# Binder notes: a minibinder on the polymer-forming cytoskeletal protein of Leptonema

The target is the polymer-forming cytoskeletal protein from the bacterium Leptonema; the sequence here may be one domain of it. The binder is a 94-residue minibinder. Every structure, and every effect on binding described below, is a computer prediction; nothing was measured at the bench.

Target sequence: MAVNLNQTLLGPKTVLRDNTVFVDEKLIIEGQVFARKIDAGNNPVIIGAGAEVIVETEILGSEIVVLGRVKGELKAKNEIIVSEKGSVEGNLTAPKIKLDPTASVSGVLRH

Starting binder sequence: SELKLKLKIKPEGSSEELTYFAVLDEDGNIVASEYEDDEDEEVPIELESKPFPSKEKDGFGAEEIQELARLIIEKTSDDFKDVELLSIEVFDDN

Predicted structure:
């Protein structure tokens, strides 16, 4: 039995500045990312509680989970979850969007 | 272009979650609602005033949806003492 454990972790002390960030595996962000675009393909993007992510265009993934702070457009193939204390400044596009009552979203939900 | 909501709530002192479904039209009005249980029950919730306008052309305002969920729970809690809202889910019929 094979278990795929591949993932990219950007730790809490990481500051990444880039144009386009392509990651073809699960992406976990615990630090700071300032980019034009983040594209995880058909893989999850997890934005951790202490993370800050700012994109000029969009964040793409199969699922996007926000526990930290995000500015930009989130587009998930399957689901977006904004968890307790999660914060999004921008619009959410996904067939299924789940919000914690304490989540802060200052944009529109598109599904 | 309907908006479908699934609200999970938990009355104070209860070990069980309840699920509430609502369907909103493009103007943000609730056009159908029910609690999920083993029996086919209709429990209409009538809002005596319209919700906040949610007239974004491409979607529904997130703050308005969260406020609507709170209003629904306030009206529902007349039968329960202190009801906790656990999650708000916007979904398609898939």
């Amino acid at each position: 039995m094979a278990v795929n454990l591949n993932q990219t972790l950007l730790g809490p002390k990481t500051v990444l500045r880039d144009n386009t960030v392509f990651v073809d595996e699960k992406l976990i962000i615990e630090g700071q990312v300032f980019a034009r675009k983040i594209d995880a393909g058909n893989n999850p993007v997890i934005i951790g509680a202490g993370a800050e992510v700012i994109v000029e265009t969009e964040i793409l993934g199969s699922e996007i989970v926000v526990l930290g702070r995000v500015k930009g457009e989130l587009k998930a193939k399957n689901e977006i979850i904004v968890s307790e204390k999660g914060s999004v400044e921008g619009n959410l596009t996904a067939p299924k969007i789940k919000l914690d009552p304490t989540a802060s979203v200052s944009g529109v939900l598109r599904h | 272009s309907e908006l479908k909501l699934k609200l999970k709530i938990k009355p104070e002192g209860s070990s069980e979650e309840l699920t509430y479904f609502a369907v909103l039209d493009e103007d943000g009005n609730i056009v159908a609602s029910e609690y999920e249980d083993d029996e086919d029950e209709e429990v209409p919730i009538e809002l005596e005033s319209k919700p906040f306008p949610s007239k974004e052309k491409d979607g529904f305002g997130a703050e308005e949806i969260q406020e609507l969920a709170r209003l629904i729970i306030e009206k529902t809690s007349d039968d329960f003492k202190d009801v906790e809202l656990l999650s708000i889910e916007v979904f398609d019929d898939n």

The site lies near the target's C-terminal end. It includes two strands, Lys96 to Leu99 and Val108 to Arg110, with loop residues such as Pro95, Pro101, Ala103, Val105 and His111 around them. It mixes greasy patches with positive charge.

The binder meets it with two regions. Its last strand runs along target residues 95 to 99, with backbone hydrogen bonds from Ile88, Val90 and Asp92, while Glu89 forms a salt bridge with target Lys96. Its loop around Phe60 and the start of its first helix cover Val105 to Arg110: Ala62 and Ile65 rest on target Leu109, and Gln66 reaches Leu99 and the backbone of Ala103.

Each mutant below is compared with the parent sequence, meaning the best design so far.

## D58E, A62E, Q66K

Three swaps fall at the loop and helix start. In the parent sequence, Asp58 lies against target Arg110. Ala62 touches Val105 and Leu109 and makes a backbone hydrogen bond with Gly107. Gln66 covers Leu99, and its side chain hydrogen-bonds to the backbone of Ala103.

Computed binding goes down sharply, and the parent sequence stays. The model no longer places these residues reliably, so there are no new contacts to read. A likely contributor is A62E, which brings a large charged side chain to a small, greasy contact, but the three swaps cannot be separated.

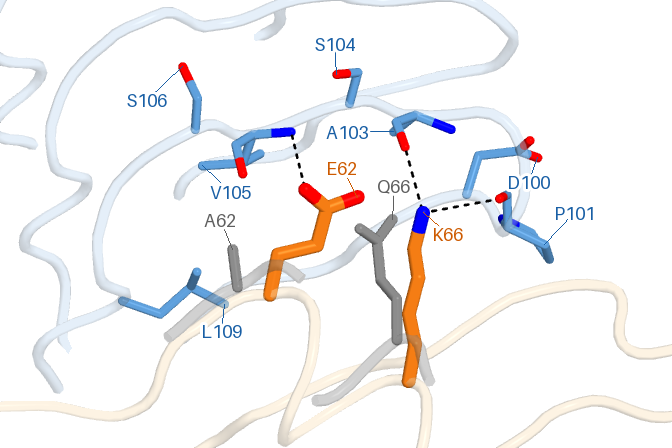
Close-up of A62E and Q66K, old side chains gray, new ones orange, and target residues including Ala103, Val105 and Leu109 blue. Throughout, dashed lines are the polar contacts of just the one model drawn; only those that persist from model to model count as bonds in the text.

## F91I

Phe91 sits on the binder's last strand, only grazing target Pro95, Lys96 and His111. The swap replaces its aromatic ring with a smaller, branched aliphatic chain.

This mutant comes out behind in the prediction, so phenylalanine stays. The pose is too uncertain to show what isoleucine touches. Lost ring surface may be part of the cause, though the original contacts were light.

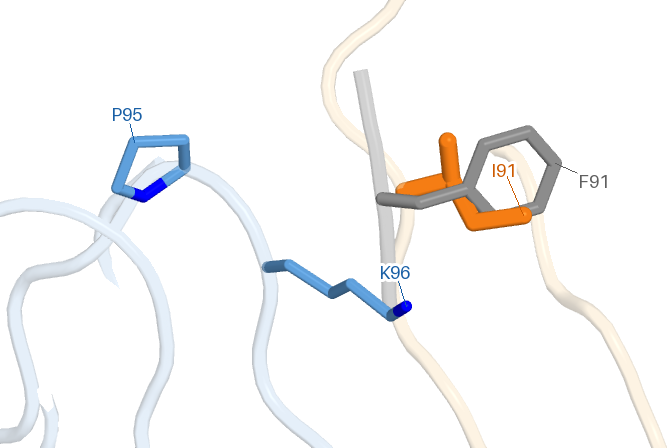
Close-up of F91I with target residues Pro95 and Lys96.

## I88V

Ile88, on the same strand, pairs with target Leu99 through a backbone hydrogen bond. Valine is also a branched, greasy residue, just one carbon smaller.

The swap is predicted to impair binding severely, and the parent sequence is kept. Again the model gives no dependable placement. The backbone bond does not itself require an isoleucine side chain, so the contacts leave the size of this drop unexplained; a poorer fit of the smaller side chain is one possibility.

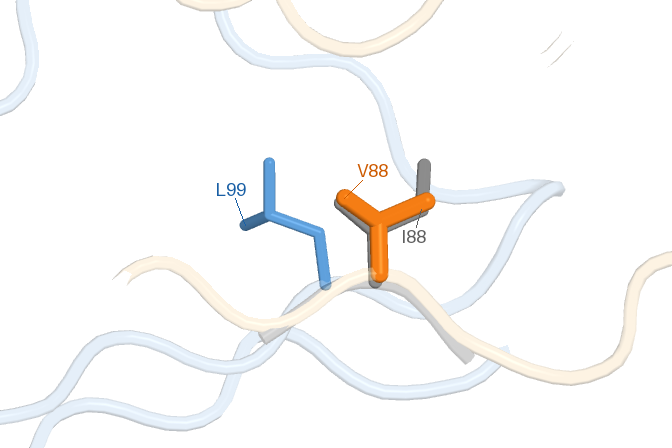
Close-up of I88V with target residue Leu99.

## T76I

Thr76 is on the binder's first helix, away from the interface, with no lasting contact to the target. The swap trades a small polar side chain for a larger greasy one.

Computed binding goes up, and T76I joins the parent sequence. Ile76 does not touch the target either, and the contact between Ala62 and target Leu109 drops out of the model. The interface therefore does not explain the gain; an effect within the binder itself is possible.

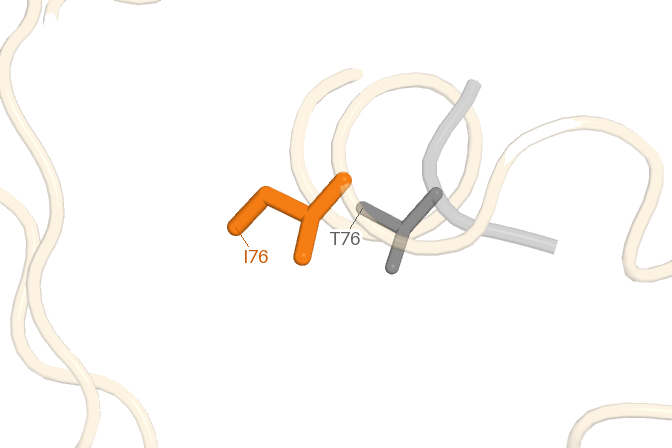
Close-up of T76I, with no target residue near enough to be drawn.

## G61P

Gly61 sits in the loop just before the first helix, brushing target Gly107 and Val108. Proline adds a compact, greasy ring and restricts the backbone.

The prediction barely moves, and the parent sequence keeps its glycine. Pro61 now rests on target Val108, and Ala62 regains Leu109, while Val90 loses its own contact with Leu109. The mixed exchange is consistent with a level result.

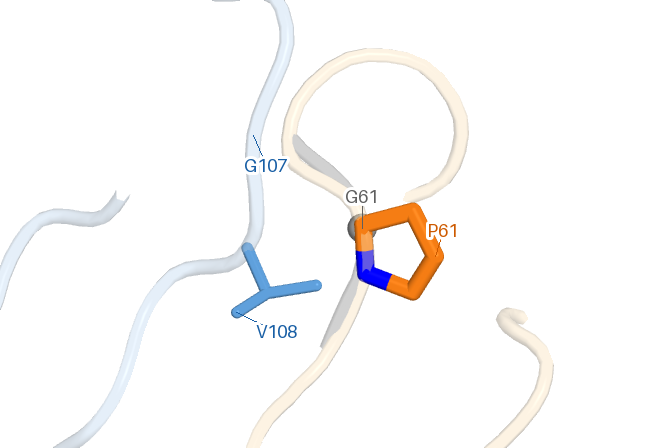
Close-up of G61P with target residues Gly107 and Val108.

## I88L

Here Ile88, still bonded through its backbone to target Leu99, becomes leucine: the same number of carbons, branched at a different point.

This mutant falls behind in the prediction, and isoleucine remains. The backbone hydrogen bond survives, and Ala62 again touches Leu109, so contact loss is not the explanation. With valine also predicted to be poorer here, side-chain shape seems to matter at this position.

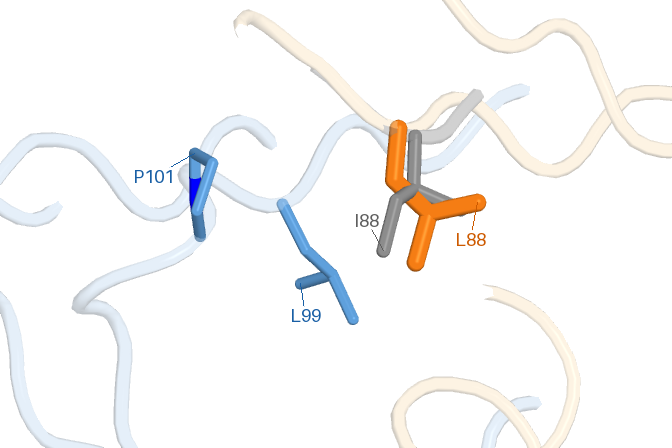
Close-up of I88L with target residues Leu99 and Pro101.

## L85W

Leu85 opens the binder's last strand and lies against target Pro101. Tryptophan offers a much larger aromatic surface to the same proline.

Computed binding goes down, and the parent sequence is unchanged. Trp85 still meets Pro101, but Val90 loses its contact with Leu109 further along. The extra bulk may fit poorly, although the contacts do not prove it.

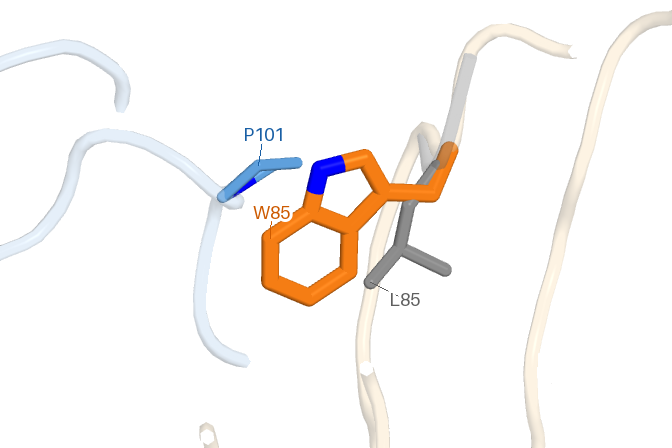
Close-up of L85W with target residue Pro101.

## D92N

Asp92, near the end of the last strand, shares a backbone hydrogen bond with target Pro95 and lies against His111. Asparagine is nearly the same size but has no charge.

The two versions come out level, and aspartate stays. Asn92 keeps touching His111 and gains a hydrogen bond to it, but the backbone bond with Pro95 is gone. One polar contact appears to have replaced another, and the negative charge does not look essential.

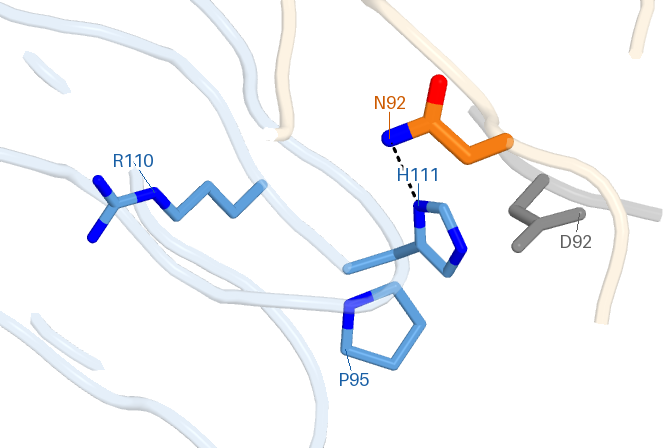
Close-up of D92N with target residues Pro95, Arg110 and His111.

## F91N

Phe91 comes up again, lightly touching target Pro95 and His111. This time the swap brings in a small polar side chain.

Asparagine is predicted to impair binding, and phenylalanine is retained. Asn91 only skims Pro95 and Lys96. Loss of greasy surface is a plausible reason, but the contacts are slight both before and after.

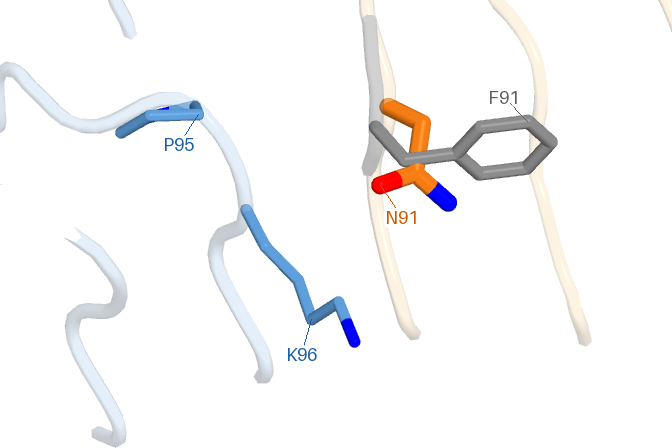
Close-up of F91N with target residues Pro95 and Lys96.

## F60V, L85F, D92I

Three swaps arrive together. Phe60 has a backbone hydrogen bond with target Leu109 and also touches His111; Leu85 covers Pro101; Asp92 bonds to Pro95 through the backbone and touches His111.

The combination lands about even with the parent sequence, which is kept. Val60 holds the backbone bond but not His111, and Phe85 still covers Pro101. Ile92 keeps its Pro95 bond and spreads over Leu109, Arg110 and His111, yet the salt bridge from Asp58 to Arg110 disappears. Gains and losses may offset one another, but the result cannot be assigned to any one swap.

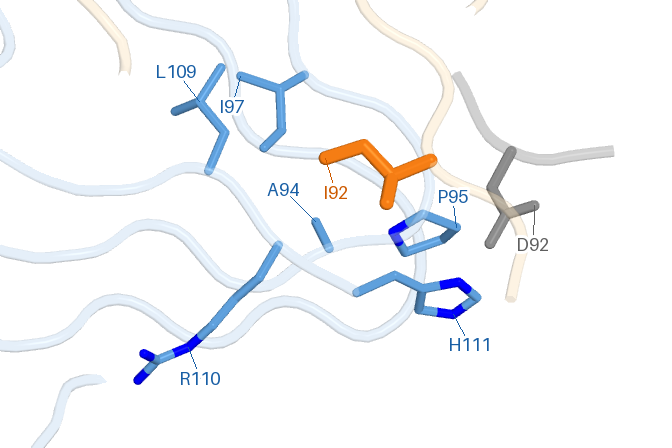
Close-up of D92I with target residues including Pro95, Leu109, Arg110 and His111.

## G61P, F91I, D92I

This mutant combines three swaps on the parent sequence. Gly61 brushes target Gly107 and Val108, Phe91 grazes Pro95 and His111, and Asp92 has its backbone bond with Pro95 and its contact with His111.

It comes out ahead in the prediction, and all three swaps are carried forward. Pro61 rests on Val108, while Ile92 covers Leu109, Arg110 and His111 and makes a backbone hydrogen bond to His111. Asn94 now reaches the His111 backbone with its side chain, but Asp58 loses Arg110. Added greasy contact is a reasonable explanation for the set as a whole; no single swap can claim it.

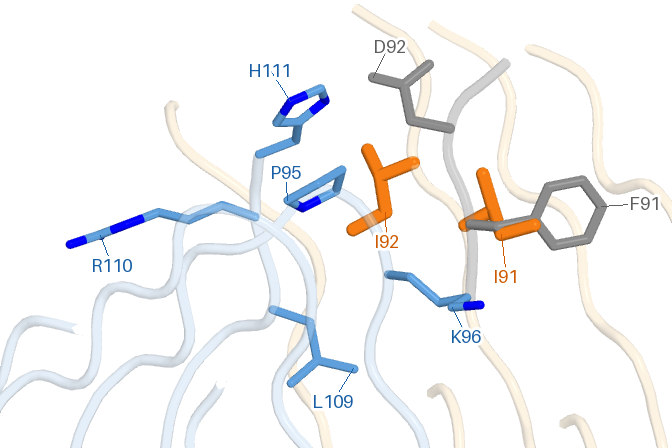
Close-up of D92I and F91I with target residues Pro95, Lys96, Leu109, Arg110 and His111.

## A62M

Ala62 touches target Val105 and Leu109 and holds its backbone hydrogen bond with Gly107. Methionine is longer, flexible and greasy.

Predicted binding is essentially unchanged, and alanine stays. Met62 keeps the backbone bond and reaches Leu92, Leu99, Val105, Gly107 and Leu109. Meanwhile, Ile92 loses Arg110 and its backbone bond to His111, and Asn94 loses its bond there too. The new contacts may simply be paid for at the other end of the site.

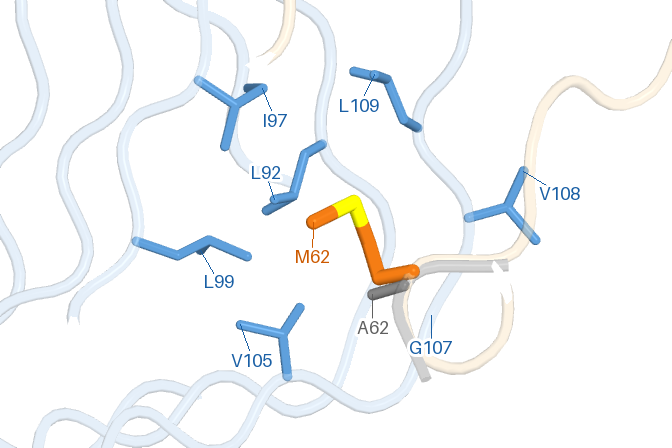
Close-up of A62M with target residues including Leu92, Leu99, Val105 and Leu109.

## L86F, E89K, N94F

All three swaps lie on or just after the last strand. Leu86 skims target Asp100 and Pro101, Glu89 lies against Lys96, and the Asn94 side chain bonds to the backbone of His111.

Computed binding goes down, and the parent sequence stands. Phe86 still only skims Pro101, Lys89 has no stable target contact, and Phe94 lies on His111 without the former hydrogen bond. Placing a positive charge near Lys96 is a likely problem, though the other two swaps may contribute.

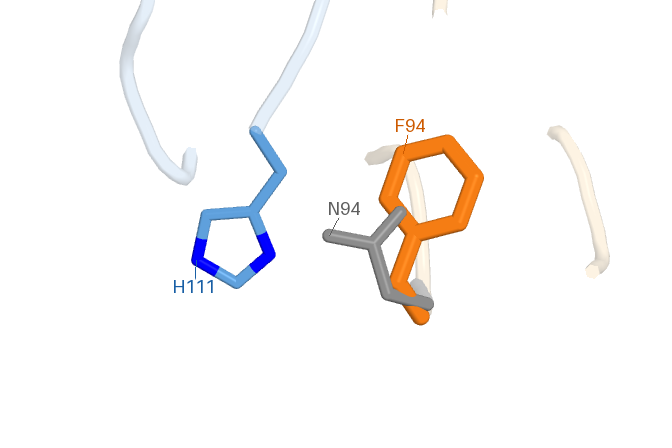
Close-up of N94F with target residue His111.

## S87N

Ser87, on the last strand, lightly touches target Lys98, Leu99 and Pro101. Asparagine is somewhat larger and still polar.

There is no real difference in the prediction, so serine is kept. Asn87 adds only a light touch on Asp100, and Glu89 now also meets Lys98. Such small changes in contact fit a flat result.

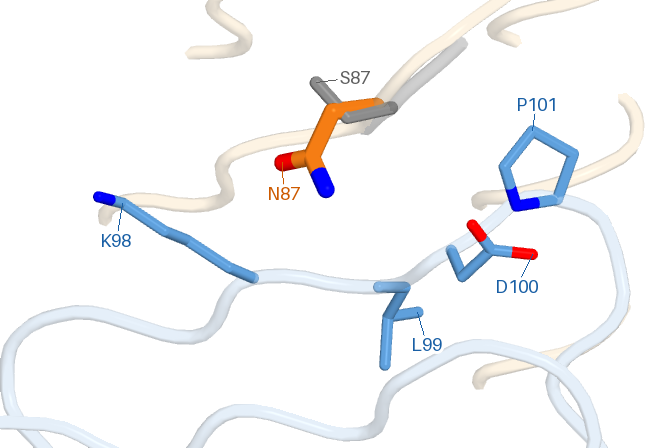
Close-up of S87N with target residues Lys98, Leu99, Asp100 and Pro101.

## P61F

Pro61, now part of the parent sequence, rests on target Val108. Phenylalanine would present a larger aromatic surface.

The mutant matches the parent sequence in the prediction without passing it, and proline stays. Phe61 meets the same Val108 and nothing more, so its extra size seems to bring no further benefit.

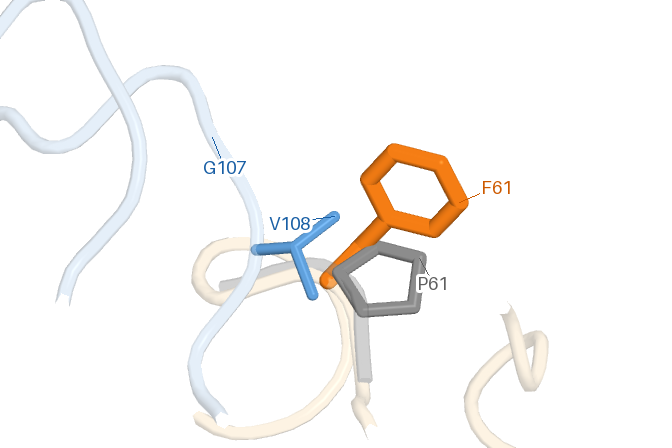
Close-up of P61F with target residues Gly107 and Val108.

## E56V

Glu56 lies in the loop before the first helix, just grazing target Val108. The swap replaces a charged side chain with a small greasy one.

Valine is predicted to improve binding, and E56V enters the parent sequence. Val56 now sits firmly against Val108. Two greasy side chains meeting is a better chemical match than a charge beside valine, which probably accounts for the gain.

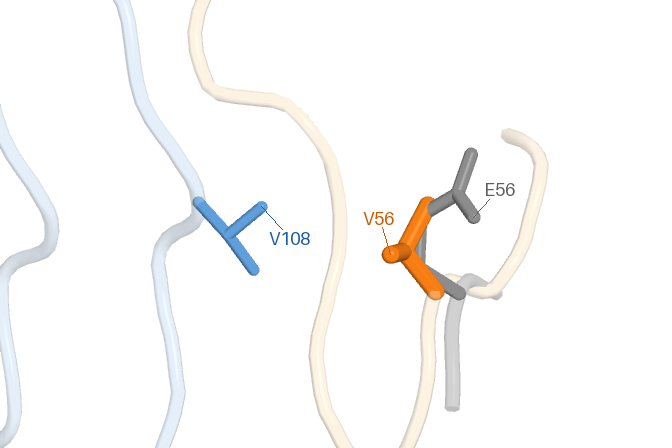
Close-up of E56V with target residue Val108.

## F60L, A62I, I65L

Three greasy residues are exchanged for other greasy ones. Phe60 bonds to target Leu109 through the backbone, Ala62 touches Val105 and Leu109 and bonds with Gly107, and Ile65 rests on Leu109.

The mutant falls far behind in the prediction, and the parent sequence remains. Both backbone bonds persist, and Ile62 reaches more residues, including Leu92 and Val108. However, Leu65 only skims Leu99, Val56 loses Val108, and Gln66 and Val90 lose greasy contacts. Crowding from the larger Ile62 may disturb its neighbors, but the three swaps remain entangled.

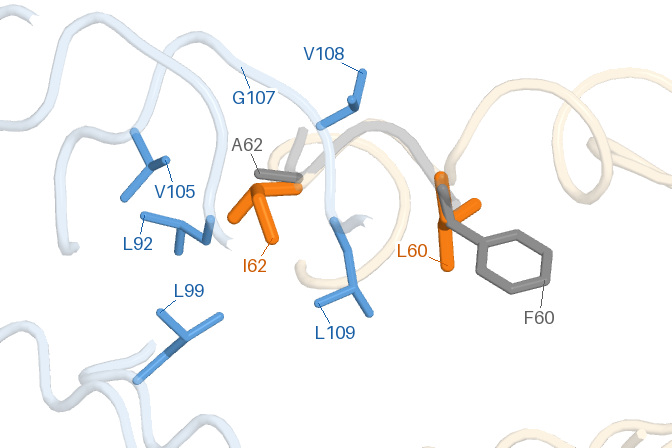
Close-up of A62I and F60L with target residues including Leu99, Val105, Val108 and Leu109.

## The final design

The best design overall carries E56V, G61P, T76I, F91I and D92I, and its computed binding is far ahead of the starting design's.

Final binder sequence: SELKLKLKIKPEGSSEELTYFAVLDEDGNIVASEYEDDEDEEVPIELESKPFPSKVKDGFPAEEIQELARLIIEKISDDFKDVELLSIEVIIDN

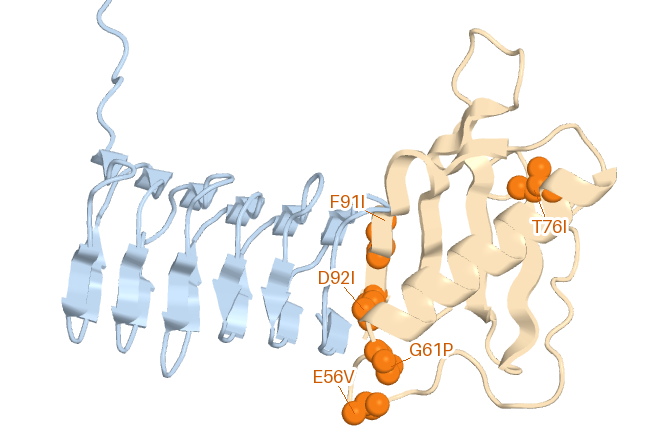
The whole final complex, target pale blue and binder pale orange, with the side chains that differ from the start as orange spheres.

## What this target wants from a binder

The predictions favor a binder strand alongside target residues 95 to 99. Ile88 is its most sensitive tested position: both valine and leucine score worse, even though leucine keeps the backbone bond. Leucine at 85 suits Pro101, while tryptophan is too much; phenylalanine was tried only in a mixed set. At 89, a negative side chain suits Lys96, and lysine is best avoided, with the caution that it too was tested only in company.

Around Val108 and Leu109, the predictions favor modest greasy side chains. Valine at 56 has the clearest support, since it was swapped alone. Proline at 61 makes a similar contact but was neutral by itself. Position 62 accepts alanine or methionine, while the sets containing glutamate or isoleucine there did badly. Ile65 and Gln66 are worth keeping, though neither was tested alone.

At the His111 end, isoleucine at 92 covers more of the target than aspartate, but its benefit appeared only alongside other swaps. Position 91 depends on context: isoleucine was worse alone in the starting design, yet belongs to a later set that improved the prediction. Asparagine there was also worse.

Two cautions remain. More contact did not reliably mean better predicted binding, and T76I helped without touching the target. In the final model, binder Lys8 also lies near target Lys98, a pairing of like charges that no mutant addressed.